The target is a PepSY domain-containing protein from Gammaproteobacteria, and the sequence used here may be just one domain of it. The site lies mostly on its beta strands, with neighbouring loops and a little of a helix at the edges.

Target sequence: MVNKSILLSFLIFTGSFLWAAENKAACENISKAQAVSIAQSAIKGKALSASRSKRGDTVVYRVKVLLENGRVRTILVDGCKGQVIKVD

Starting design, a 91-residue minibinder: SDEDELIERFAQYINGGGGSIDEIAEAYQKLKKKIKKMPADKQVKVVKKVLKKNPKFKKDIGQDLIDEFEEAGTPEAKKVAKAIKEILKES

Co-folded model of the target and the binder:
Amino acid sequence: MVNKSILLSFLIFTGSFLWAAENKAACENISKAQAVSIAQSAIKGKALSASRSKRGDTVVYRVKVLLENGRVRTILVDGCKGQVIKVD
Amino acid sequence: SDEDELIERFAQYINGGGGSIDEIAEAYQKLKKKIKKMPADKQVKVVKKVLKKNPKFKKDIGQDLIDEFEEAGTPEAKKVAKAIKEILKES
């Protein structure tokens, strides 16, 4: 009467995905000047203004571009990836 | 006056006076810099003149100026932005 097979079941506590989302300061890898250049490459015109704002986890540049027909368009540039998000 | 000359030059360029978009943008930037140095009541008067001279692009120019004053963020600048919004409603 010696057979003690106590197998501690490995409790796989699989419930926690431990990759915590980090809420840090907004990402910004490009300058205002670079955002202006990106916007002017995306549409034929001349930038009149650029402003930065935070949008969630990234900085967004709002670039206002004067077109040859006199319209002003707003181009949103992702300050982290350096890509056009939207043309209003 | 200097601001009146800048207003007229910008209007001539944007209304087909032969200016390149670079020249138009430069004239506009100079005009905005001059406006920013003015007291708030004069800023409203000069902006109204700019918009009157450019009726075809009134909304585009007006919205750009609203955004500039709102970005500045001071109470006086926000009052100017509000005044410009009212001018745009008058058509």

The binder faces the site with helices 2 and 4. Helix 2 lies against the target's Lys46, Leu48 and Leu66, while helix 4 meets its Ser49, Ser51, Lys64 and Val72. Each candidate makes one or more replacements in the baseline, the best design so far, and is compared with it. Every structure and every effect on binding described here comes from computation, not experiment.

## Candidate 1: Lys37Gln

The binder bearing Lys37Gln is predicted to perform like the baseline. Lys37 sits on the binder's helix 2 with no steady contact to the target, so removing its charge may matter little. The candidate's position on the target is uncertain, however, which limits that reading. Lys37 stays.

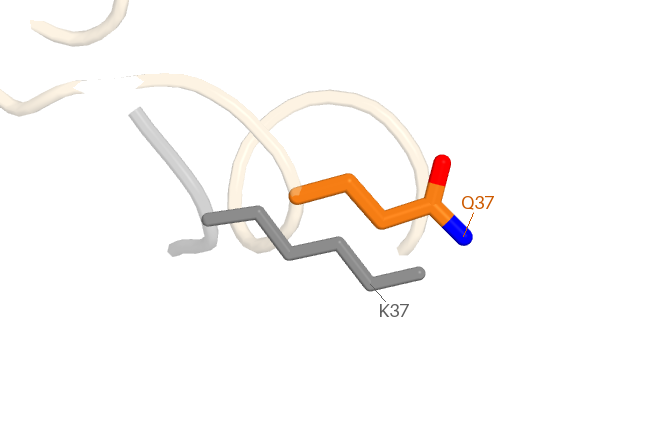
Lys37Gln, with no target residue near enough to draw; close-ups show the old side chain in gray, the new one in orange and target residues in blue. Dashes in these pictures mark polar contacts in a single prediction; a bond that most other predictions lack is treated as absent in the text.

## Candidate 2: Asp67Tyr + Glu71Asn

When you put Asp67Tyr + Glu71Asn into the binder, predicted affinity falls. Both sit on helix 4, where Asp67 forms a salt bridge with the target's Lys64 and Glu71 rests against its Ser51. The pair removes negative charge opposite a basic surface, a plausible cost. With no reliable model of the new complex and two changes at once, neither can be singled out, and both are dropped.

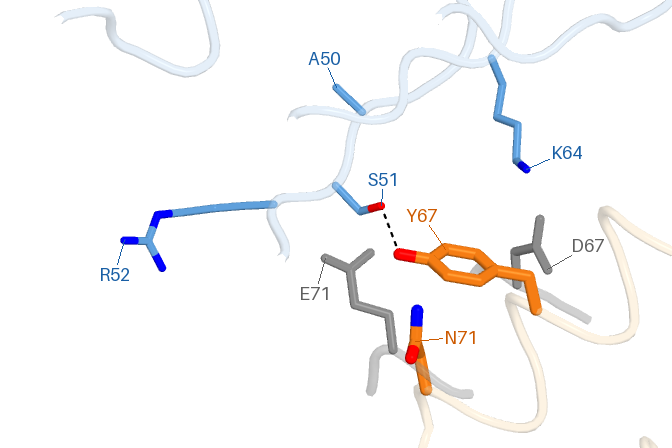
Asp67Tyr + Glu71Asn, with the target's Ala50, Ser51, Arg52 and Lys64.

## Candidate 3: Tyr28Met + Asp67Tyr

With Tyr28Met + Asp67Tyr, the binder likely ranks below the baseline. Tyr28, on helix 2, lays its ring against the target's Leu48. Methionine is also hydrophobic, but narrower and more flexible, and tyrosine at 67 cannot form a salt bridge with the target's Lys64. Either could be responsible, and the model cannot place this candidate with confidence. The baseline stands.

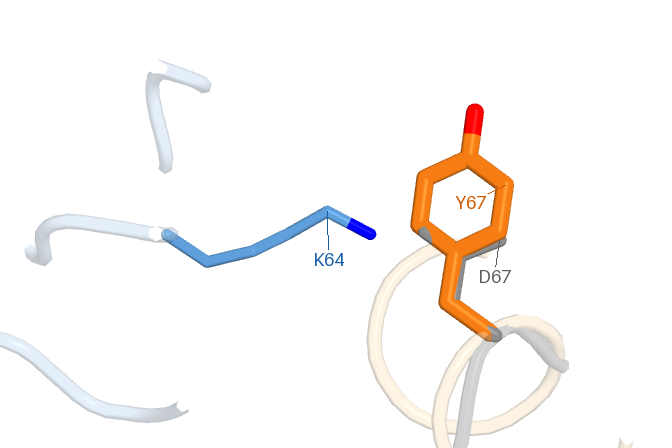
Asp67Tyr, with the candidate laid onto the earlier design's pose, beside the target's Lys64.

## Candidate 4: Phe57Met

Phe57Met strengthens predicted binding. Phe57 sits in a binder loop and presses against the target's Gly70, whereas methionine only grazes the target's Leu66, Gly70 and Val72. Such light contacts do not explain the gain, though a flexible side chain may settle at this edge more easily than a rigid ring. Met57 joins the baseline.

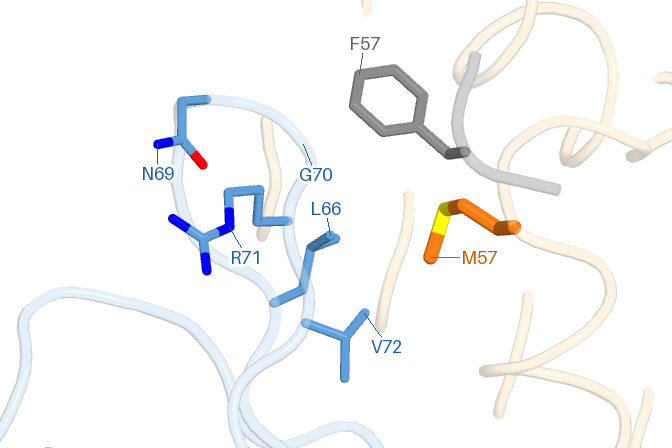
Phe57Met, with the target's Leu66, Asn69, Gly70, Arg71 and Val72.

## Candidate 5: Gln29Val + Asp67Tyr

The binder bearing Gln29Val + Asp67Tyr underperforms the baseline in the prediction. Gln29, on helix 2, hydrogen-bonds to the backbone of the target's Leu48, which a valine side chain cannot do. In the current baseline, Asp67 pairs with both Arg62 and Lys64 of the target.

No trustworthy arrangement emerges, and the pair is discarded. Asp67Tyr has now fared worse with three different partners, which casts suspicion on it without isolating it.

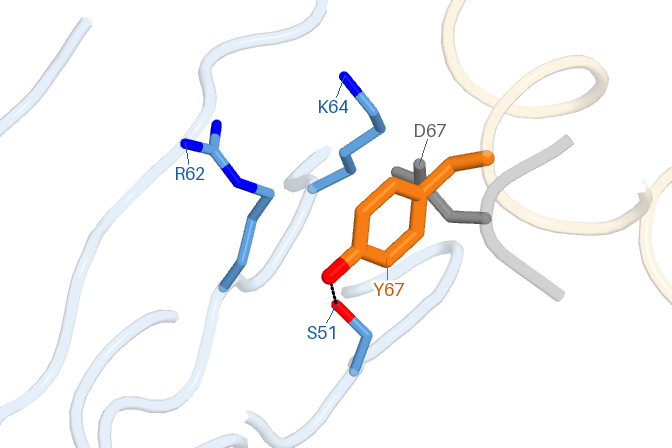
Asp67Tyr, with the target's Ser51, Arg62 and Lys64.

## Candidate 6: Thr74Ser

When you make the replacement Thr74Ser, computed affinity holds. This binder loop position makes no lasting contact with the target as either residue. Serine keeps the hydroxyl and gives up only a methyl group, apparently one the interface does not need. Thr74 remains.

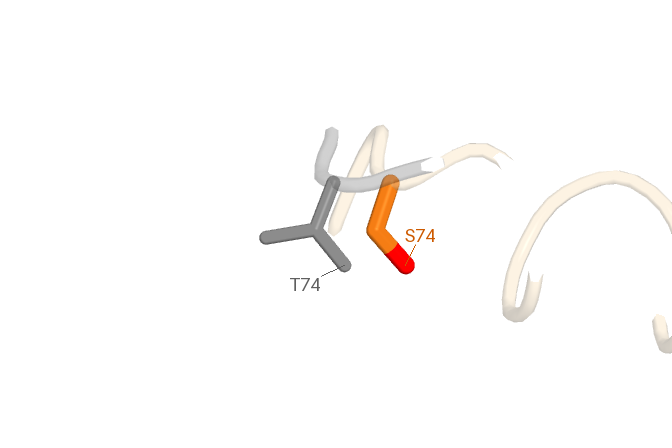
Thr74Ser, with no target residue close enough to draw.

## Candidate 7: Tyr28Asp

With Tyr28Asp, the binder is expected to rank below the baseline. This time the ring covering the target's Leu48 is changed alone. The candidate has no dependable docked structure, but the chemistry suggests a reason: short, charged aspartate is a poor companion for leucine. Negative charge is not welcome everywhere on a basic site, it seems, and Tyr28 is kept.

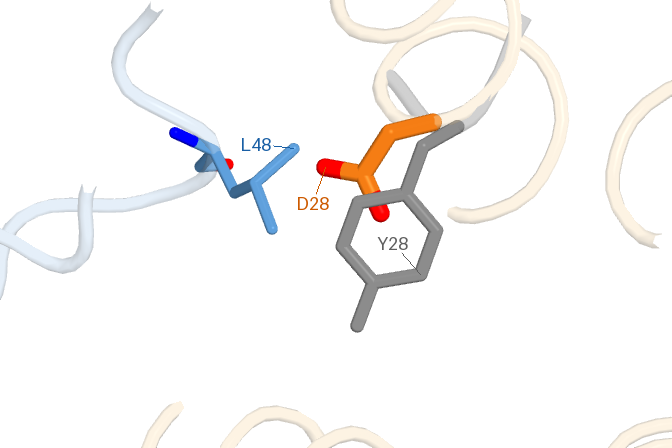
Tyr28Asp, laid onto the earlier design's pose, beside the target's Leu48.

## Candidate 8: Gln29Arg + Asp67Asn

Gln29Arg + Asp67Asn greatly weakens predicted binding. Asparagine is about the size of aspartate but lacks the charge that pairs with the target's Arg62 and Lys64. Arginine swaps the glutamine bonded to the target's Leu48 backbone for a longer, positive group.

Both make the binder more positive against a site rich in lysine and arginine, which may account for the size of the drop. Their shares are unknown and the binding geometry is unresolved. Neither is kept.

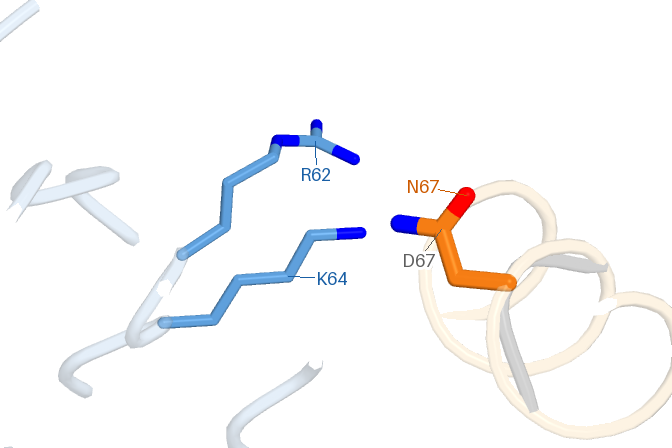
Asp67Asn, with the candidate laid onto the earlier design's pose, beside the target's Arg62 and Lys64.

## Candidate 9: Ile24Met

The binder bearing Ile24Met is computed to underperform the baseline. Ile24, on helix 2, nestles against the target's Leu66. Methionine preserves the greasy character but not the compact, branched shape, so shape probably counts here. That remains an inference, since the candidate cannot be placed reliably. Ile24 stays.

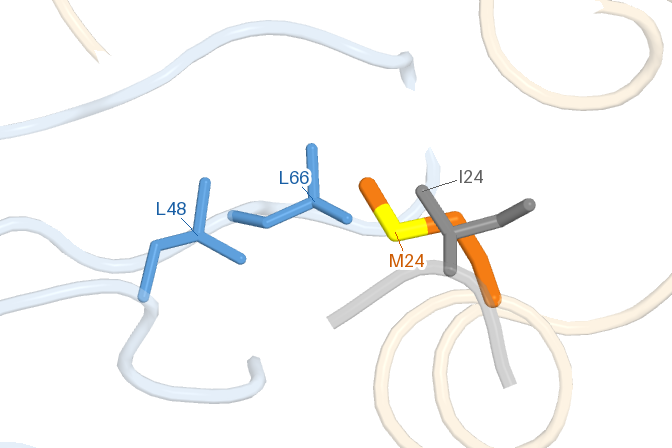
Ile24Met, with the target's Leu48 and Leu66.

## Candidate 10: Lys32Glu + Asp64Gly

When you introduce Lys32Glu + Asp64Gly, modelled affinity falls. The binder's Lys32, on helix 2, donates a hydrogen bond to the target's Leu48 backbone, a role glutamate cannot fill. The binder's Asp64, on helix 4, hydrogen-bonds to the target's Ser49 and lies against its Lys64. Glycine has no side chain for either job and can loosen a helix. The new pose is uncertain and the causes inseparable, so both are set aside.

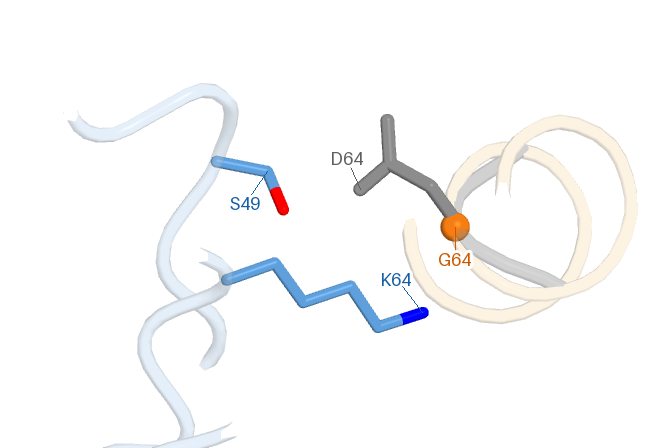
Asp64Gly, with the candidate laid onto the earlier design's pose, beside the target's Ser49 and Lys64.

## Candidate 11: Glu71Gly

With Glu71Gly, the binder likely ranks alongside the baseline. Glu71 forms a salt bridge with the target's Lys32 in the baseline and touches its Ser51, while glycine keeps no steady contact. The bridge therefore seems to add little in this design, perhaps because water competes well for charges at the rim of an interface. With nothing gained, Glu71 is retained.

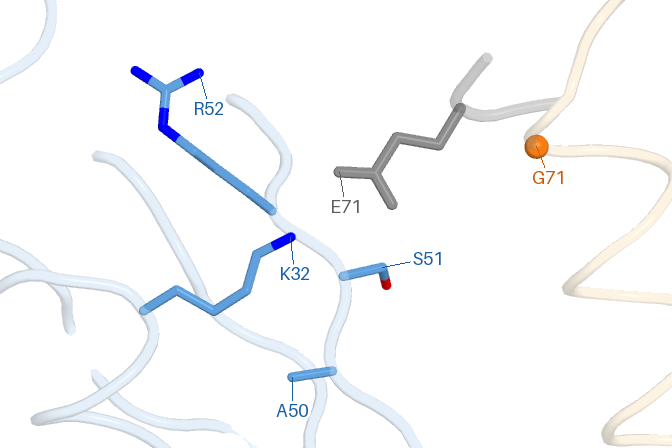
Glu71Gly, with the target's Lys32, Ala50, Ser51 and Arg52.

## Candidate 12: Asp60Glu

Asp60Glu leaves predicted binding about unchanged. On helix 4, both residues lean on the target's Val72. Glutamate carries the same charge and is one carbon longer, and this contact appears to tolerate the extra length. The baseline keeps Asp60.

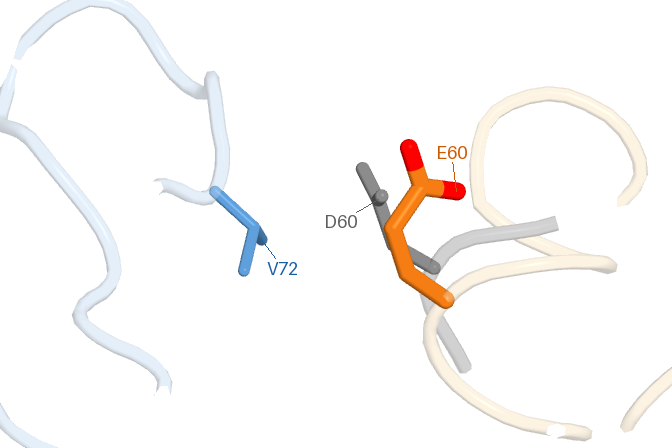
Asp60Glu, with the target's Val72.

## Candidate 13: Met57Gln + Glu71Tyr

The binder bearing Met57Gln + Glu71Tyr is predicted to underperform the baseline. Glutamine puts a polar amide where methionine brushes the target's Leu66, Gly70 and Val72. Tyrosine puts a bulky ring where glutamate meets the target's Lys32 and Ser51.

Since glycine is tolerated at 71, losing the salt bridge is an unlikely explanation by itself. Bulk at 71 or polarity at 57 could be, but no clear structure is available to suggest which. Both are dropped.

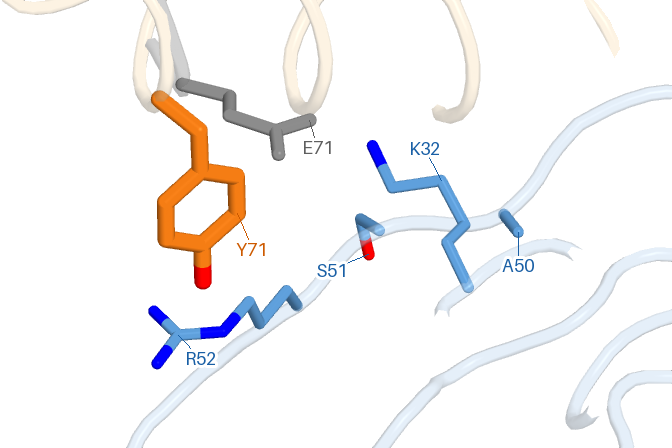
Glu71Tyr, with the candidate laid onto the earlier design's pose, beside the target's Lys32, Ala50, Ser51 and Arg52.

## Candidate 14: Ala25Phe

When you put Ala25Phe into the binder, expected affinity falls. Ala25, on helix 2, tucks its methyl group against the target's Lys46. A phenyl ring may be too large for that space and hold the helix away, although the model offers no firm placement to confirm this. Ala25 stays for this round.

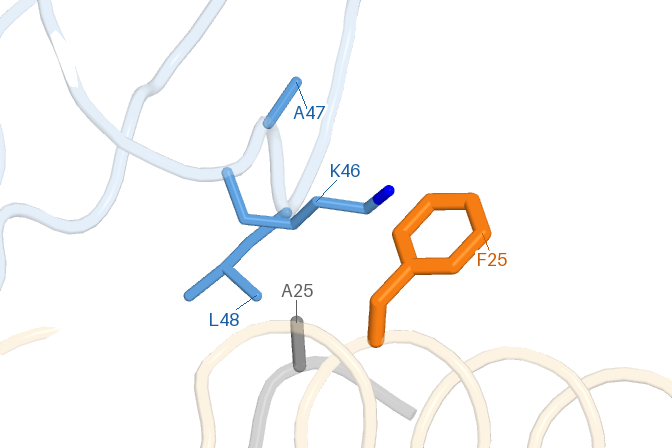
Ala25Phe, with the target's Lys46, Ala47 and Leu48.

## Candidate 15: Arg9Glu

With Arg9Glu, the binder likely ranks above the baseline. Position 9 lies on helix 1, and neither residue makes steady contact with the target. Elsewhere, the binder's Glu71 gains a hydrogen bond to the backbone of the target's Arg52. A more negative binder may suit the basic site, or the replacement may subtly shift the helices; direct contacts cannot tell us. Glu9 is carried forward.

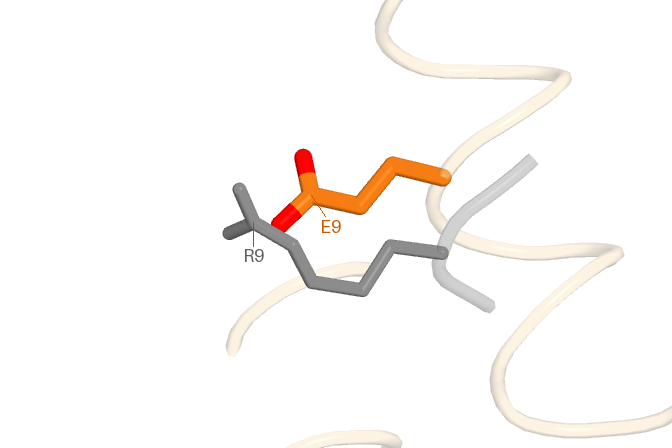
Arg9Glu, with no target residue near enough to be shown.

## Candidate 16: Ala25Val + Glu68Lys

Ala25Val + Glu68Lys greatly strengthens predicted binding. Valine keeps alanine's contact with the target's Lys46 and also reaches its Leu48, suggesting room for a small branched side chain. On helix 4, the binder's Glu68 has no steady partner, but lysine hydrogen-bonds to the backbone of the target's Ala50, despite lying near the like charge of the target's Lys32.

Other contacts shift too. The binder's Asp22 packs against the target's Lys46 and forms a salt bridge with it, and the binder's Lys32 moves its hydrogen bond from the target's Leu48 backbone to Ser49. This comparison cannot divide the credit, and both replacements enter the baseline.

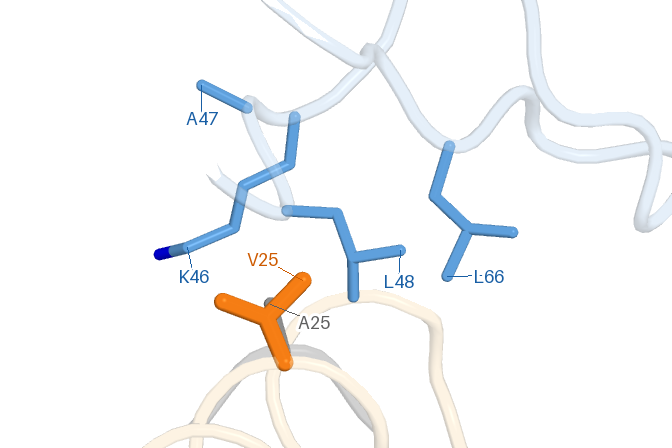
Ala25Val, with the target's Lys46, Ala47, Leu48 and Leu66.

## Candidate 17: Ile21Val

The binder bearing Ile21Val performs like the baseline in the model. Ile21, on helix 2, touches the target's Gly45, Lys46, Leu66 and Glu68. Valine, one carbon smaller, loses Gly45 but keeps the rest, so that contact appears dispensable. Ile21 is left in place.

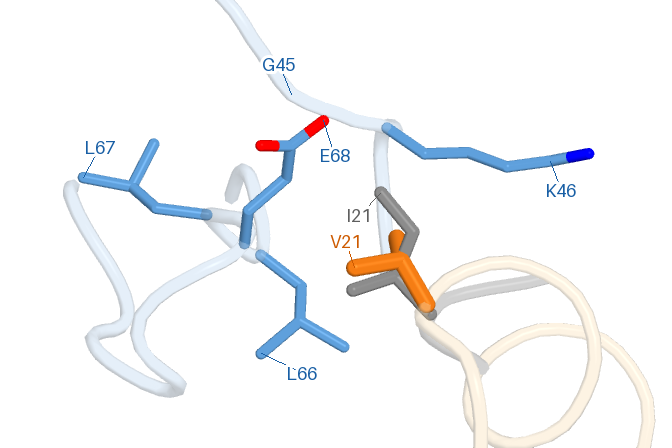
Ile21Val, with the target's Gly45, Lys46, Leu66, Leu67 and Glu68.

## Candidate 18: Gln29Met + Glu71Arg

When you combine Gln29Met + Glu71Arg, predicted affinity falls sharply. Methionine lacks the amide that bonds to the target's Leu48 backbone. Glu71 by now pairs with the target's Lys32, lies against Ser51 and Arg52, and bonds to the Arg52 backbone, so arginine would bring positive charge among positive neighbours. Either change could hurt, and the resulting complex is too uncertain to inspect. Neither is adopted.

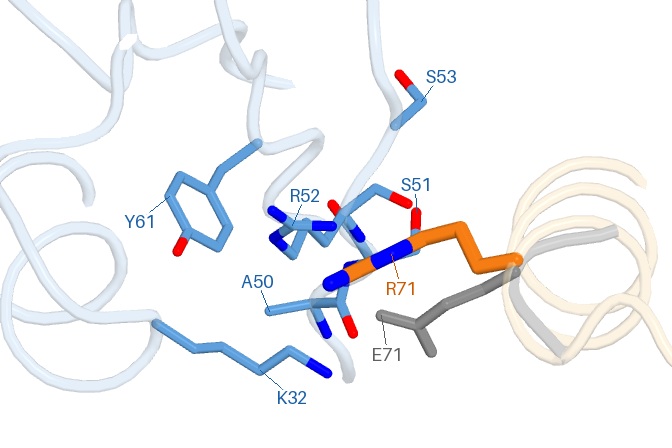
Glu71Arg, laid onto the earlier design's pose, with target residues including Lys32, Ser51 and Arg52.

## Candidate 19: Lys68Glu

With Lys68Glu, the binder is expected to rank far below the baseline. This restores the original glutamate while keeping Val25, isolating position 68. The bond to the target's Ala50 backbone disappears, and glutamate only skims its Ser49. The binder's Lys32 returns from Ser49 to the Leu48 backbone, and Asp22 stops packing against the target's Lys46. Val25 gains contact with the target's Leu66, evidently without compensating.

Charge alone would favor glutamate beside the target's Lys32. Lysine's advantage probably comes from donating that backbone hydrogen bond and helping to seat the binder. Lys68 stays.

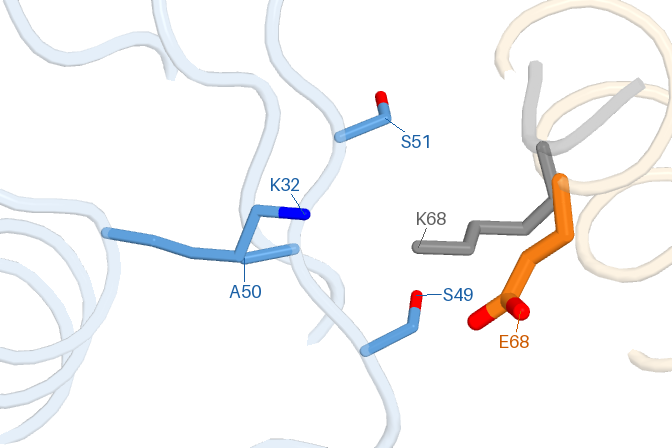
Lys68Glu, with the target's Lys32, Ser49, Ala50 and Ser51.

## What the predictions favor

The best design is candidate 16, which carries Arg9Glu + Ala25Val + Phe57Met + Glu68Lys. It is predicted to bind far better than the starting design, with a confidently modelled interface.

Final sequence: SDEDELIEEFAQYINGGGGSIDEIVEAYQKLKKKIKKMPADKQVKVVKKVLKKNPKMKKDIGQDLIDKFEEAGTPEAKKVAKAIKEILKES

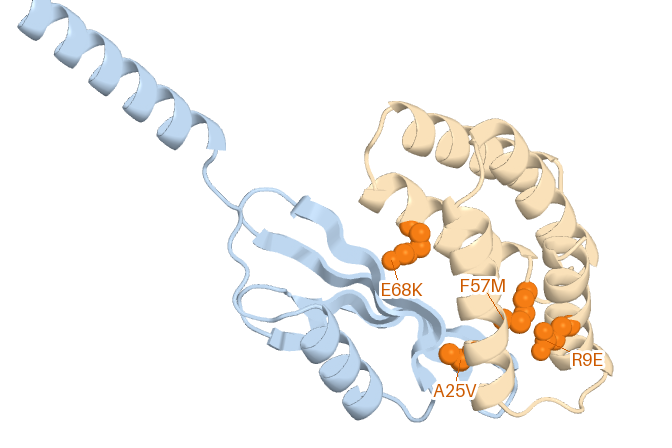
The whole final complex, with the target in pale blue, the binder in pale orange and side chains that differ from the start as orange spheres.

On helix 2, the predictions favor well-fitted hydrophobic side chains over the target's Leu48, Leu66 and the stem of Lys46: isoleucine or valine at 21, isoleucine at 24, a small residue such as valine at 25 and tyrosine at 28. Methionine at 24, phenylalanine at 25 and aspartate at 28 are the ones to avoid. In the loop at 57, methionine is preferred to phenylalanine.

Around that patch, they favor hydrogen-bond donors along the target's strand from Leu48 to Ala50. The evidence is clearest for the binder's Lys68, where glutamate is costly. Its Gln29 and Lys32 also look worth keeping, though each was only changed alongside another residue.

Acidic side chains complete the modelled interface, with the binder's Asp22 facing the target's Lys46, Asp64 facing Lys64, and Asp67 facing Arg62 and Lys64. Every candidate lacking Asp67 fares worse, although none isolates it. Position 60 accepts either acid, and 71 tolerates even glycine, while tyrosine or arginine there appears only in poorer pairs. Away from the site, glutamate is favored over arginine at 9. Overall, the predictions favor a snug hydrophobic patch, acids opposite the target's basic residues, and a lysine where it can reach the target's backbone.